# Single-residue edits to a minibinder against a Peptidase M15A domain

The target was the Peptidase M15A C-terminal domain-containing protein of Desulfovibrio piger, or possibly one domain of it. Its binding site was largely helical, with adjoining loops, and mixed hydrophobic and charged side chains. All structures and outcomes here were computed rather than measured, so any effect on binding is a prediction.

Target sequence: MYTCKYFGIKELVCPDWYHFASKRGGVDKLWVMLDERILRTIDKLRDKFGPIIINNWGAGGPRKESGLRVFDTPTGAACSPHKVGKAVDFLCKNCSPKEVYEEFVAAGCTKPGFRDRTDDAAVPWKLLARYEYFPGMTWTHIDVMDALGNGDGSIRVIAG

Starting binder sequence: GKNFKLQIDQDFELNGKKFRLREKLGVKDLEDEDELFEILMKEWPKIMKRLDEKIEKVQEKEQ

A model of the two together, with the target as the first chain:
Amino acid sequence: MYTCKYFGIKELVCPDWYHFASKRGGVDKLWVMLDERILRTIDKLRDKFGPIIINNWGAGGPRKESGLRVFDTPTGAACSPHKVGKAVDFLCKNCSPKEVYEEFVAAGCTKPGFRDRTDDAAVPWKLLARYEYFPGMTWTHIDVMDALGNGDGSIRVIAG
Amino acid sequence: GKNFKLQIDQDFELNGKKFRLREKLGVKDLEDEDELFEILMKEWPKIMKRLDEKIEKVQEKEQ
Repeated sequence: MYTCKYFGIKELVCPDWYHFASKRGGVDKLWVMLDERILRTIDKLRDKFGPIIINNWGAGGPRKESGLRVFDTPTGAACSPHKVGKAVDFLCKNCSPKEVYEEFVAAGCTKPGFRDRTDDAAVPWKLLARYEYFPGMTWTHIDVMDALGNGDGSIRVIAG
Repeated sequence: GKNFKLQIDQDFELNGKKFRLREKLGVKDLEDEDELFEILMKEWPKIMKRLDEKIEKVQEKEQ
């Protein structure tokens, strides 16, 4: 079981999952519902880019569905990797989604074989299956749902 | 007791090939939500492991 260096569980699950566990004194057990690969990735992205926002409902903010979701949520696709703990929507305080995407491309993430690299530049990205970005988005979606990724070792870009 | 059912039943496409991932958790005669929570915490990692193994098998067939 991996638990994040920079993120508390309230930042990574929706209110319904949090409150279900909280009523049973079990919020720390919720970490098992989040894929270790996505958790390791967001810590590395935090190291690289500085402060990152995922959910903020615990602090009175509007973001509730950027980590683990319940299965019957109307938010997003019916087959969302968020429902199985394999996806995060994030934004960085210090750079735009466009700037983060430019770093993703510059690291070589879209090239075949990228996920097999062992160098430091690949480390923040290489566990990902998919990266979603459109011009004008105020967040970035990432996931480790390999069934939805590319078969050639690149990270699949969803552009709309 | 109440019955609980969790189902992941999704169609996917990888490298042009369609496949279906099914994982189910059914619990009968639940006493209460505390019992449900404990079962979920034990079973969720097992379900996700089986899901990942099925995906890996599909990827190996594409080689």

The 63-residue binder met the site mainly with a long helix and its first strand. Each trial applied an edit to the baseline, meaning the best design so far, and was compared with it.

## 1. Asp52Glu

Asp52Glu was inferior to the starting design by the score. On the binder's helix, Asp52 had formed salt bridges with target Arg37 and Lys86, despite lying near the like-charged target Asp35. Glutamate stayed near Asp35 but bridged only to Lys86, and a few packing contacts elsewhere disappeared. The extra methylene probably left the carboxylate poorly placed to reach both basic partners.

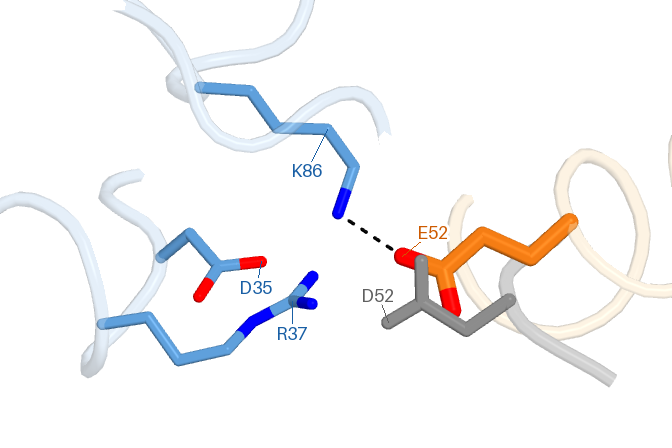
Asp52Glu is shown with the old side chain in gray, the new one in orange, and target Asp35, Arg37 and Lys86 in blue. The close-ups each come from a single predicted structure, whose polar contacts are dashed; the text counts only contacts that most of the models share.

## 2. Leu36Ala

Leu36Ala gave a design that was inferior by the score. The helical leucine had packed against target Phe20, whereas alanine made no lasting target contact. Binder Asp52 also lost its salt bridge to target Arg37. A methyl group was presumably too short to cover the aromatic ring.

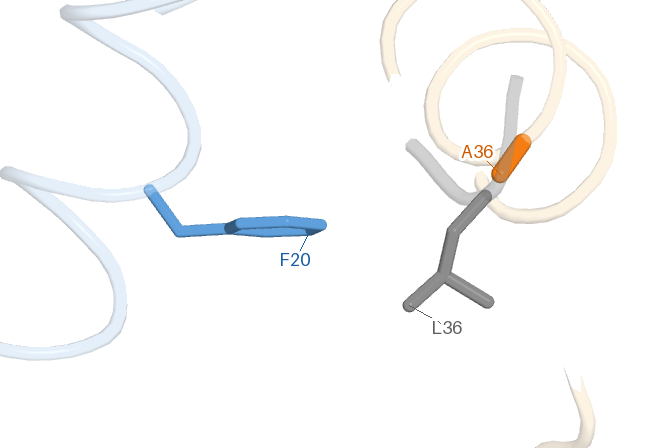
Leu36Ala is shown beside target Phe20.

## 3. Glu33His

By the score, Glu33His was inferior to the baseline. Glu33, on the binder's helix, had lain against target Phe20 and held target Arg24 through both a salt bridge and a backbone hydrogen bond. Histidine kept only the hydrogen bond, suggesting that the negative charge, the side-chain packing or both had been useful.

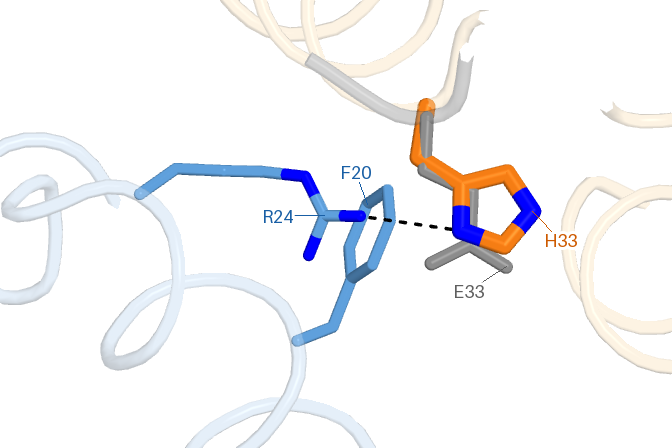
Glu33His is shown with target Phe20 and Arg24.

## 4. Ile8Gly

Ile8Gly scored about level with the baseline and was not retained. Removing this side chain from the first strand abolished its packing against target Phe71 and Val84. Meanwhile, binder Phe4 gained contacts with target Asp16, Trp17 and Phe20, which may have offset the loss.

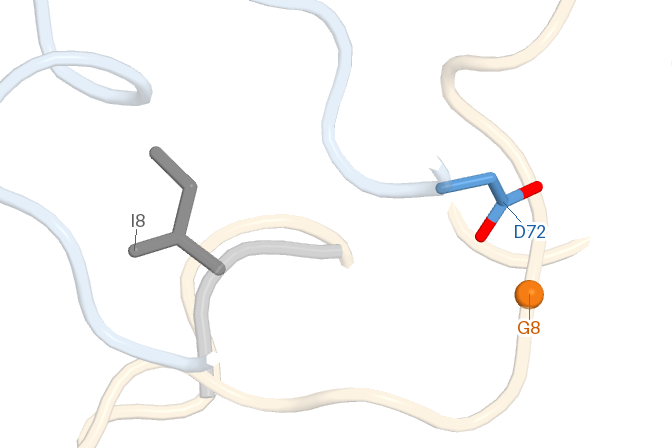
Ile8Gly is shown near target Asp72, with the old binder laid onto the new pose.

## 5. Met41Gly

Met41Gly proved far inferior by the score. The methionine had reached from the binder's helix to target Lys29 and Met33; with glycine, the complex could no longer be modelled reliably. The edit removed a hydrophobic side chain and introduced a poor helix former, and either effect could have contributed.

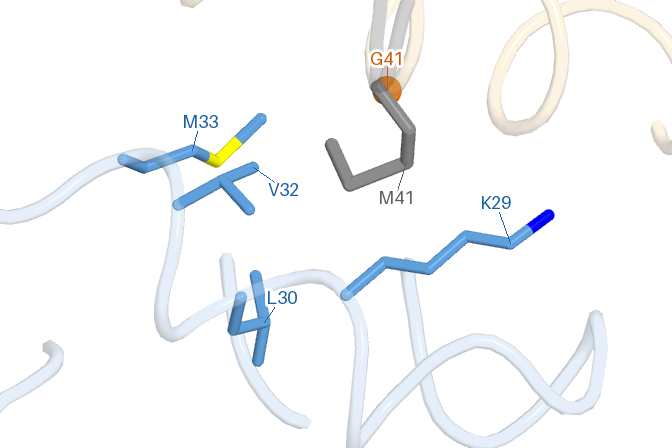
Met41Gly is shown with target Lys29, Leu30, Val32 and Met33.

## 6. Asp52Tyr

With Asp52Tyr, the design was far inferior by the score, and its placement on the target became uncertain. A bulky neutral ring could not reproduce the aspartate's salt bridges to target Arg37 and Lys86. Together with the milder loss on glutamate, this suggested that both charge and compact size mattered here.

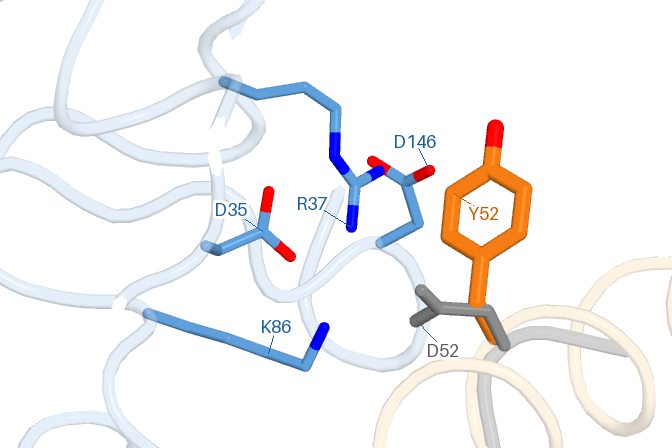
Asp52Tyr is shown near target Asp35, Arg37, Lys86 and Asp146, with the variant laid onto the earlier design's pose.

## 7. Gln59Lys

Gln59Lys was superior by the score and became the baseline. Near the end of the binder's helix, glutamine had only grazed target Asp146, whereas lysine formed a salt bridge with it. That pairing plausibly outweighed two new like-charge approaches, of Lys59 to target Arg115 and of binder Glu56 to target Asp146, as well as the loss of binder Trp44's contact with target Phe71.

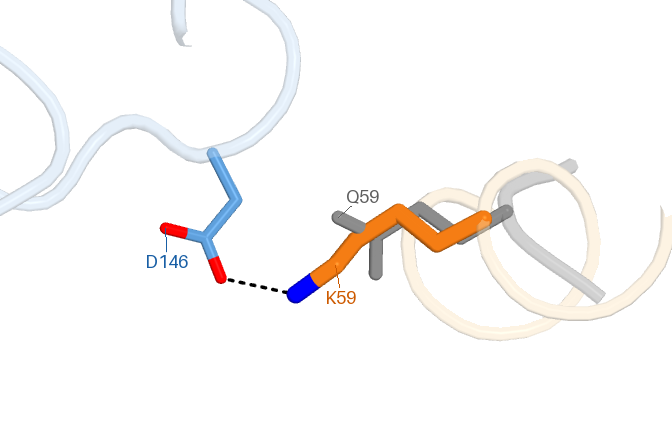
Gln59Lys is shown beside target Asp146.

## 8. Leu30Ile

Leu30Ile left the score essentially unchanged, and the baseline stood. Neither isomer made a persistent target contact from this binder loop. A few contacts shifted elsewhere, with binder Gln10 replacing Phe12 against target Met145, but these shifts brought no evident net benefit.

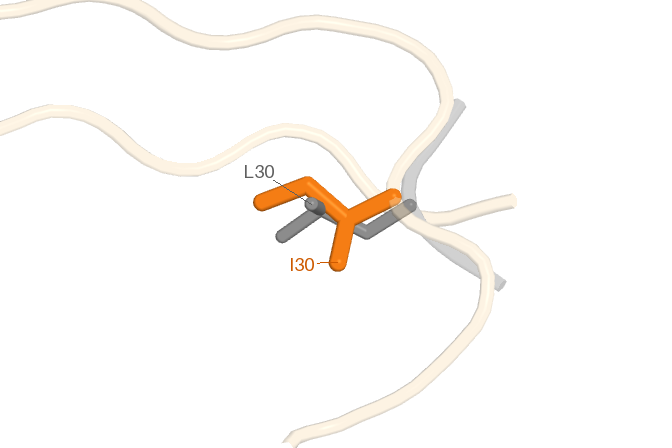
Leu30Ile is shown with no target residue close enough to be drawn.

## 9. Met41Phe

The Met41Phe variant was inferior by the score. In this baseline, binder Met41 packed against target Lys29, Leu30 and Met33. Phenylalanine kept Lys29 and reached Val32 but lost the other two. Since glycine had also fared poorly, the spot appeared to suit a substantial but flexible side chain that could follow the target surface.

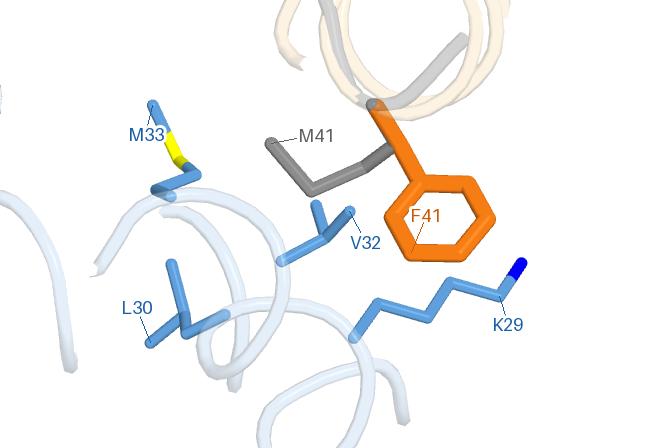
Met41Phe is shown with target Lys29, Leu30, Val32 and Met33.

## 10. Leu40Thr

By the score, Leu40Thr was inferior to the baseline. Both side chains packed against target Trp17 from the binder's helix, so no missing partner explained the result. Threonine is smaller, more polar and less suited to a helix, and it may have fitted the indole less closely.

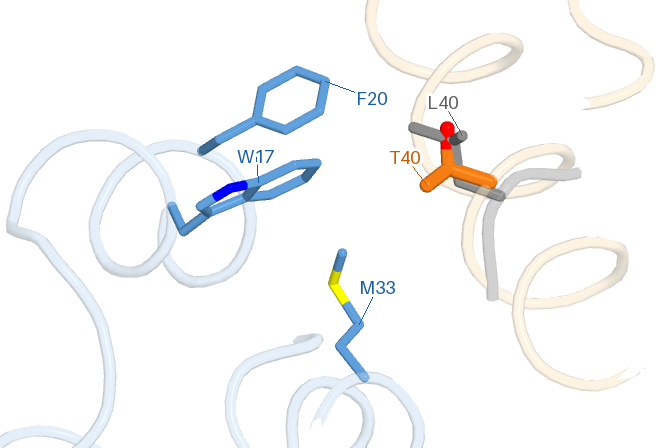
Leu40Thr is shown with target Trp17, Phe20 and Met33.

## 11. Leu40Met

Leu40Met was likewise inferior by the score. Methionine preserved the contact with target Trp17, and only the touch between binder Asn15 and target Gly151 was lost. The contacts offered little explanation, but the two results at position 40 pointed to leucine's particular shape, beyond hydrophobicity alone.

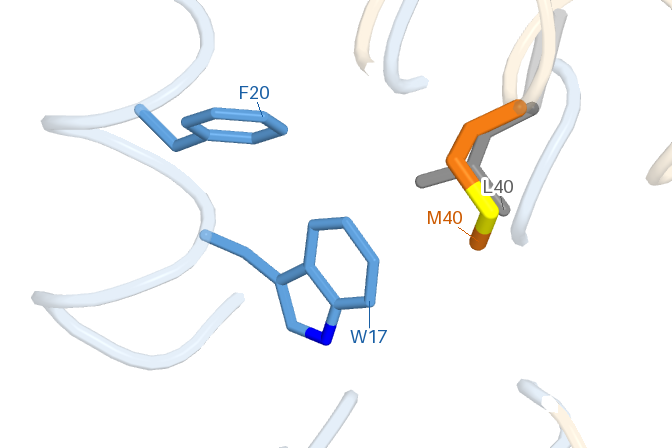
Leu40Met is shown with target Trp17 and Phe20.

## 12. Phe37Glu

Phe37Glu produced a design far inferior by the score, with no dependable predicted binding mode. From the binder's helix, the ring had nestled among target Phe20, Ala21, Arg24, Gly26 and Lys29. Although two of these are basic, glutamate was no substitute. The pocket probably called for a broad nonpolar group against its aromatic and aliphatic surfaces.

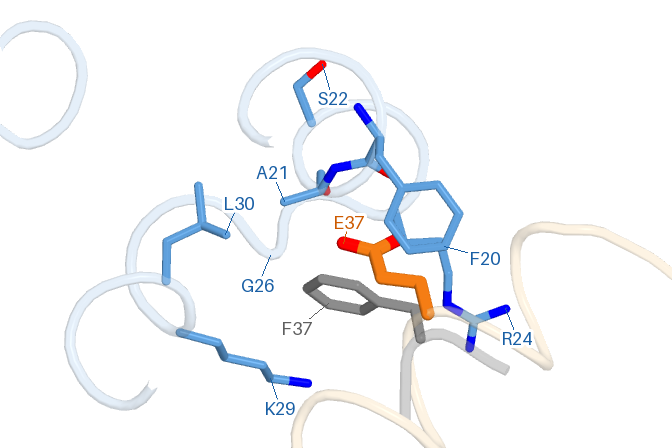
Phe37Glu is shown with target Phe20, Ala21, Ser22, Arg24, Gly26, Lys29 and Leu30.

## 13. Phe19Tyr

Phe19Tyr emerged as superior by the score and joined Gln59Lys in the baseline. On the binder's second strand, phenylalanine had touched target Ala147, but tyrosine had no consistent target partner. Binder Trp44 regained target Phe71, and binder Gln10 replaced Phe12 against target Met145. Those shifts had also accompanied Leu30Ile and Met41Phe without benefit, so the contacts did not account for the gain.

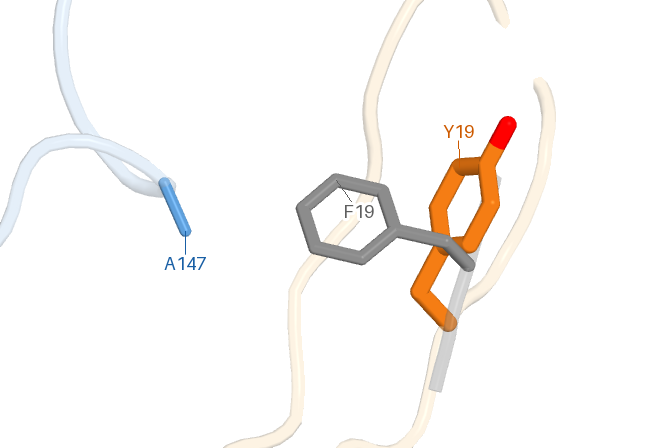
Phe19Tyr is shown near target Ala147.

## 14. Gln7Met

Adding Gln7Met made the design superior by the score, and the edit was carried forward. Neither residue engaged the target steadily from this position on the first strand. However, binder Gln10 gained a hydrogen bond to the backbone of target Ser80 and packing against target Val84, while binder Leu14 reached target Leu148. The benefit may have been indirect, through the seating of the strand.

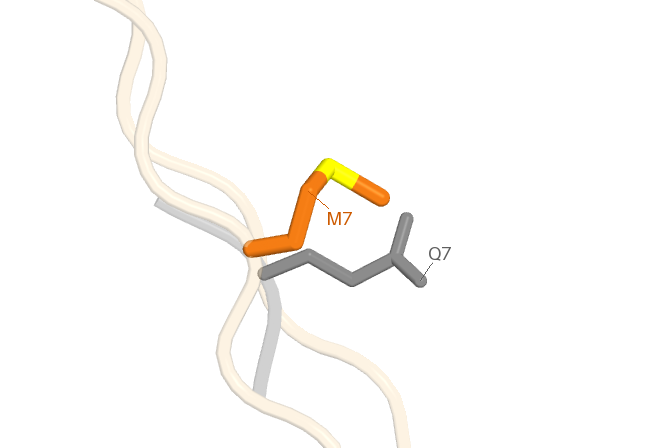
Gln7Met is shown with no target residue close enough to be drawn.

## 15. Lys59Asn

Lys59Asn was inferior by the score. In this baseline, binder Lys59 packed against target Asp146, though without its earlier salt bridge. Asparagine merely brushed target Arg117, Asp146 and Ala147, and binder Gln63 lost its hydrogen bond to the Asp146 backbone. A new salt bridge from binder Glu56 to target Arg117 did not compensate. Lysine had now outperformed both amides, consistent with a preference for a long, positive side chain.

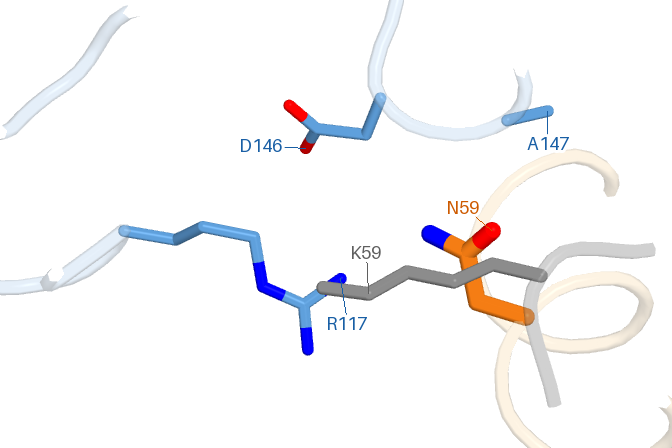
Lys59Asn is shown with target Arg117, Asp146 and Ala147.

## 16. Leu51Gln

The score placed Leu51Gln as inferior to the baseline. The helical leucine had rested on target Val84, a contact the polar glutamine did not sustain. The binder shifted: its Lys2 reached target Asp16 and Val70, its Leu6 and Ile8 left target Phe71, and its Gln10 lost a hydrogen bond to the backbone of target Cys79. Leu51 may therefore have helped hold both helix and strand in place.

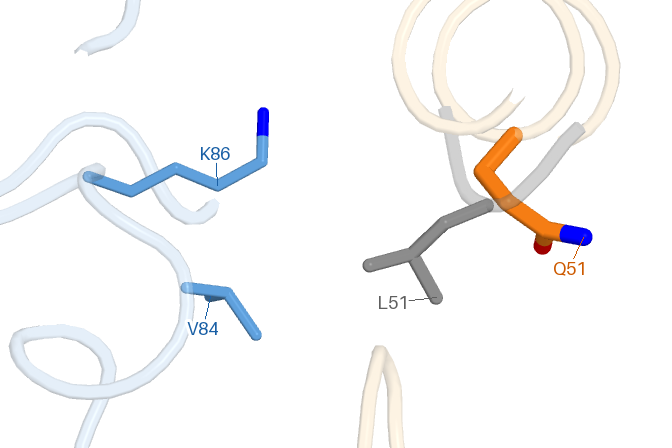
Leu51Gln is shown with target Val84 and Lys86.

## 17. Leu6Met

Leu6Met was about equal to the baseline by the score and was not adopted. Both side chains packed against target Phe71 from the first strand, and no other contacts changed. Unlike position 40, this position seemed to accept either nonpolar shape.

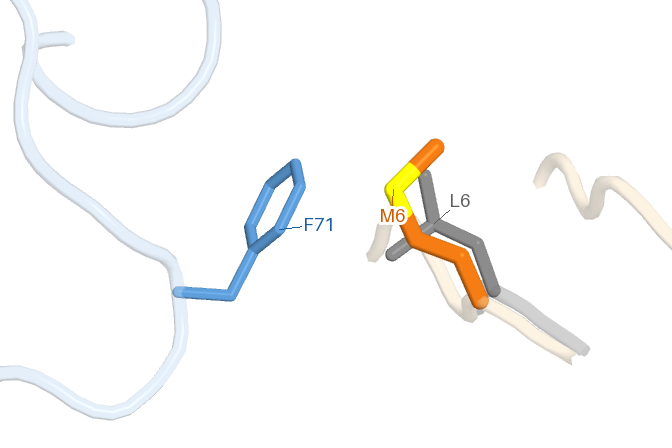
Leu6Met is shown beside target Phe71.

## 18. Gln10Phe

Gln10Phe came out inferior by the score. On the first strand, glutamine had hydrogen-bonded to the backbone of target Cys79 and Ser80 while packing against target Val84 and Met145. Phenylalanine packed against all four and target Pro81, but could form neither hydrogen bond. Binder Lys59 recovered its salt bridge to target Asp146, while binder Leu14 and Gln63 each lost a contact. Broader packing apparently did not repay the loss of specific polar interactions.

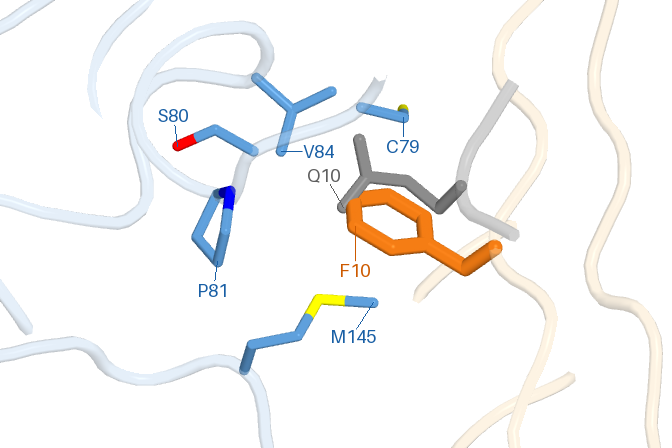
Gln10Phe is shown with target Cys79, Ser80, Pro81, Val84 and Met145.

## The resulting design

The best design carried Gln7Met + Phe19Tyr + Gln59Lys. It was far superior to the starting design by the score, and its interface was predicted with confidence. Of the three edited residues, only Lys59 steadily contacted the target.

Final binder sequence: GKNFKLMIDQDFELNGKKYRLREKLGVKDLEDEDELFEILMKEWPKIMKRLDEKIEKVKEKEQ

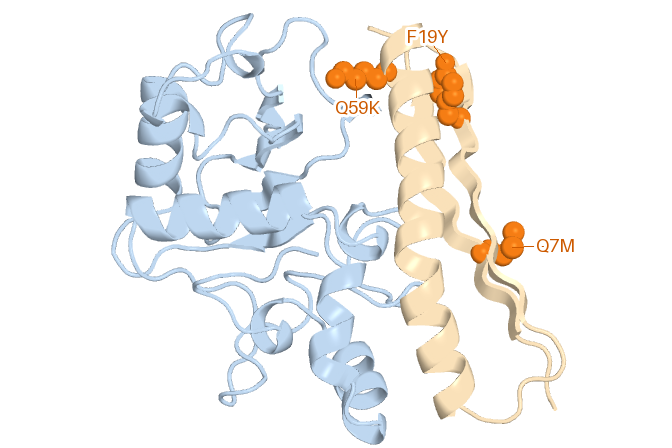
The whole final complex is shown with the target in pale blue, the binder in pale orange, and side chains that differ from the start as orange spheres.

## What the predictions favored at this site

The predictions favored a hydrophobic helix face with closely fitted side chains. Binder Phe37 filled the pocket around target Phe20, and the flexible Met41 lay against target Lys29, Leu30 and Met33. Leucine was preferred at binder positions 36, 40 and 51, facing target Phe20, Trp17 and Val84, respectively. Binder Trp44 also packed against target Met33, Phe71 and Val84, but was never varied.

Around this core, the predictions favored specific polar partners: binder Glu33 for target Arg24, the short Asp52 for target Arg37 and Lys86, Lys59 beside target Asp146, and Gln10 for the backbone of target Cys79 and Ser80. Binder positions 6, 8 and 30 tolerated the edits tried, while Met7 and Tyr19 helped without lasting target contacts.

The changes most to be avoided, according to the predictions, were a negative charge at binder position 37, glycine at 41 and a bulky neutral ring at 52. Shortening the contacting leucines, making them polar, or trading hydrogen bonds for extra packing was also disfavored.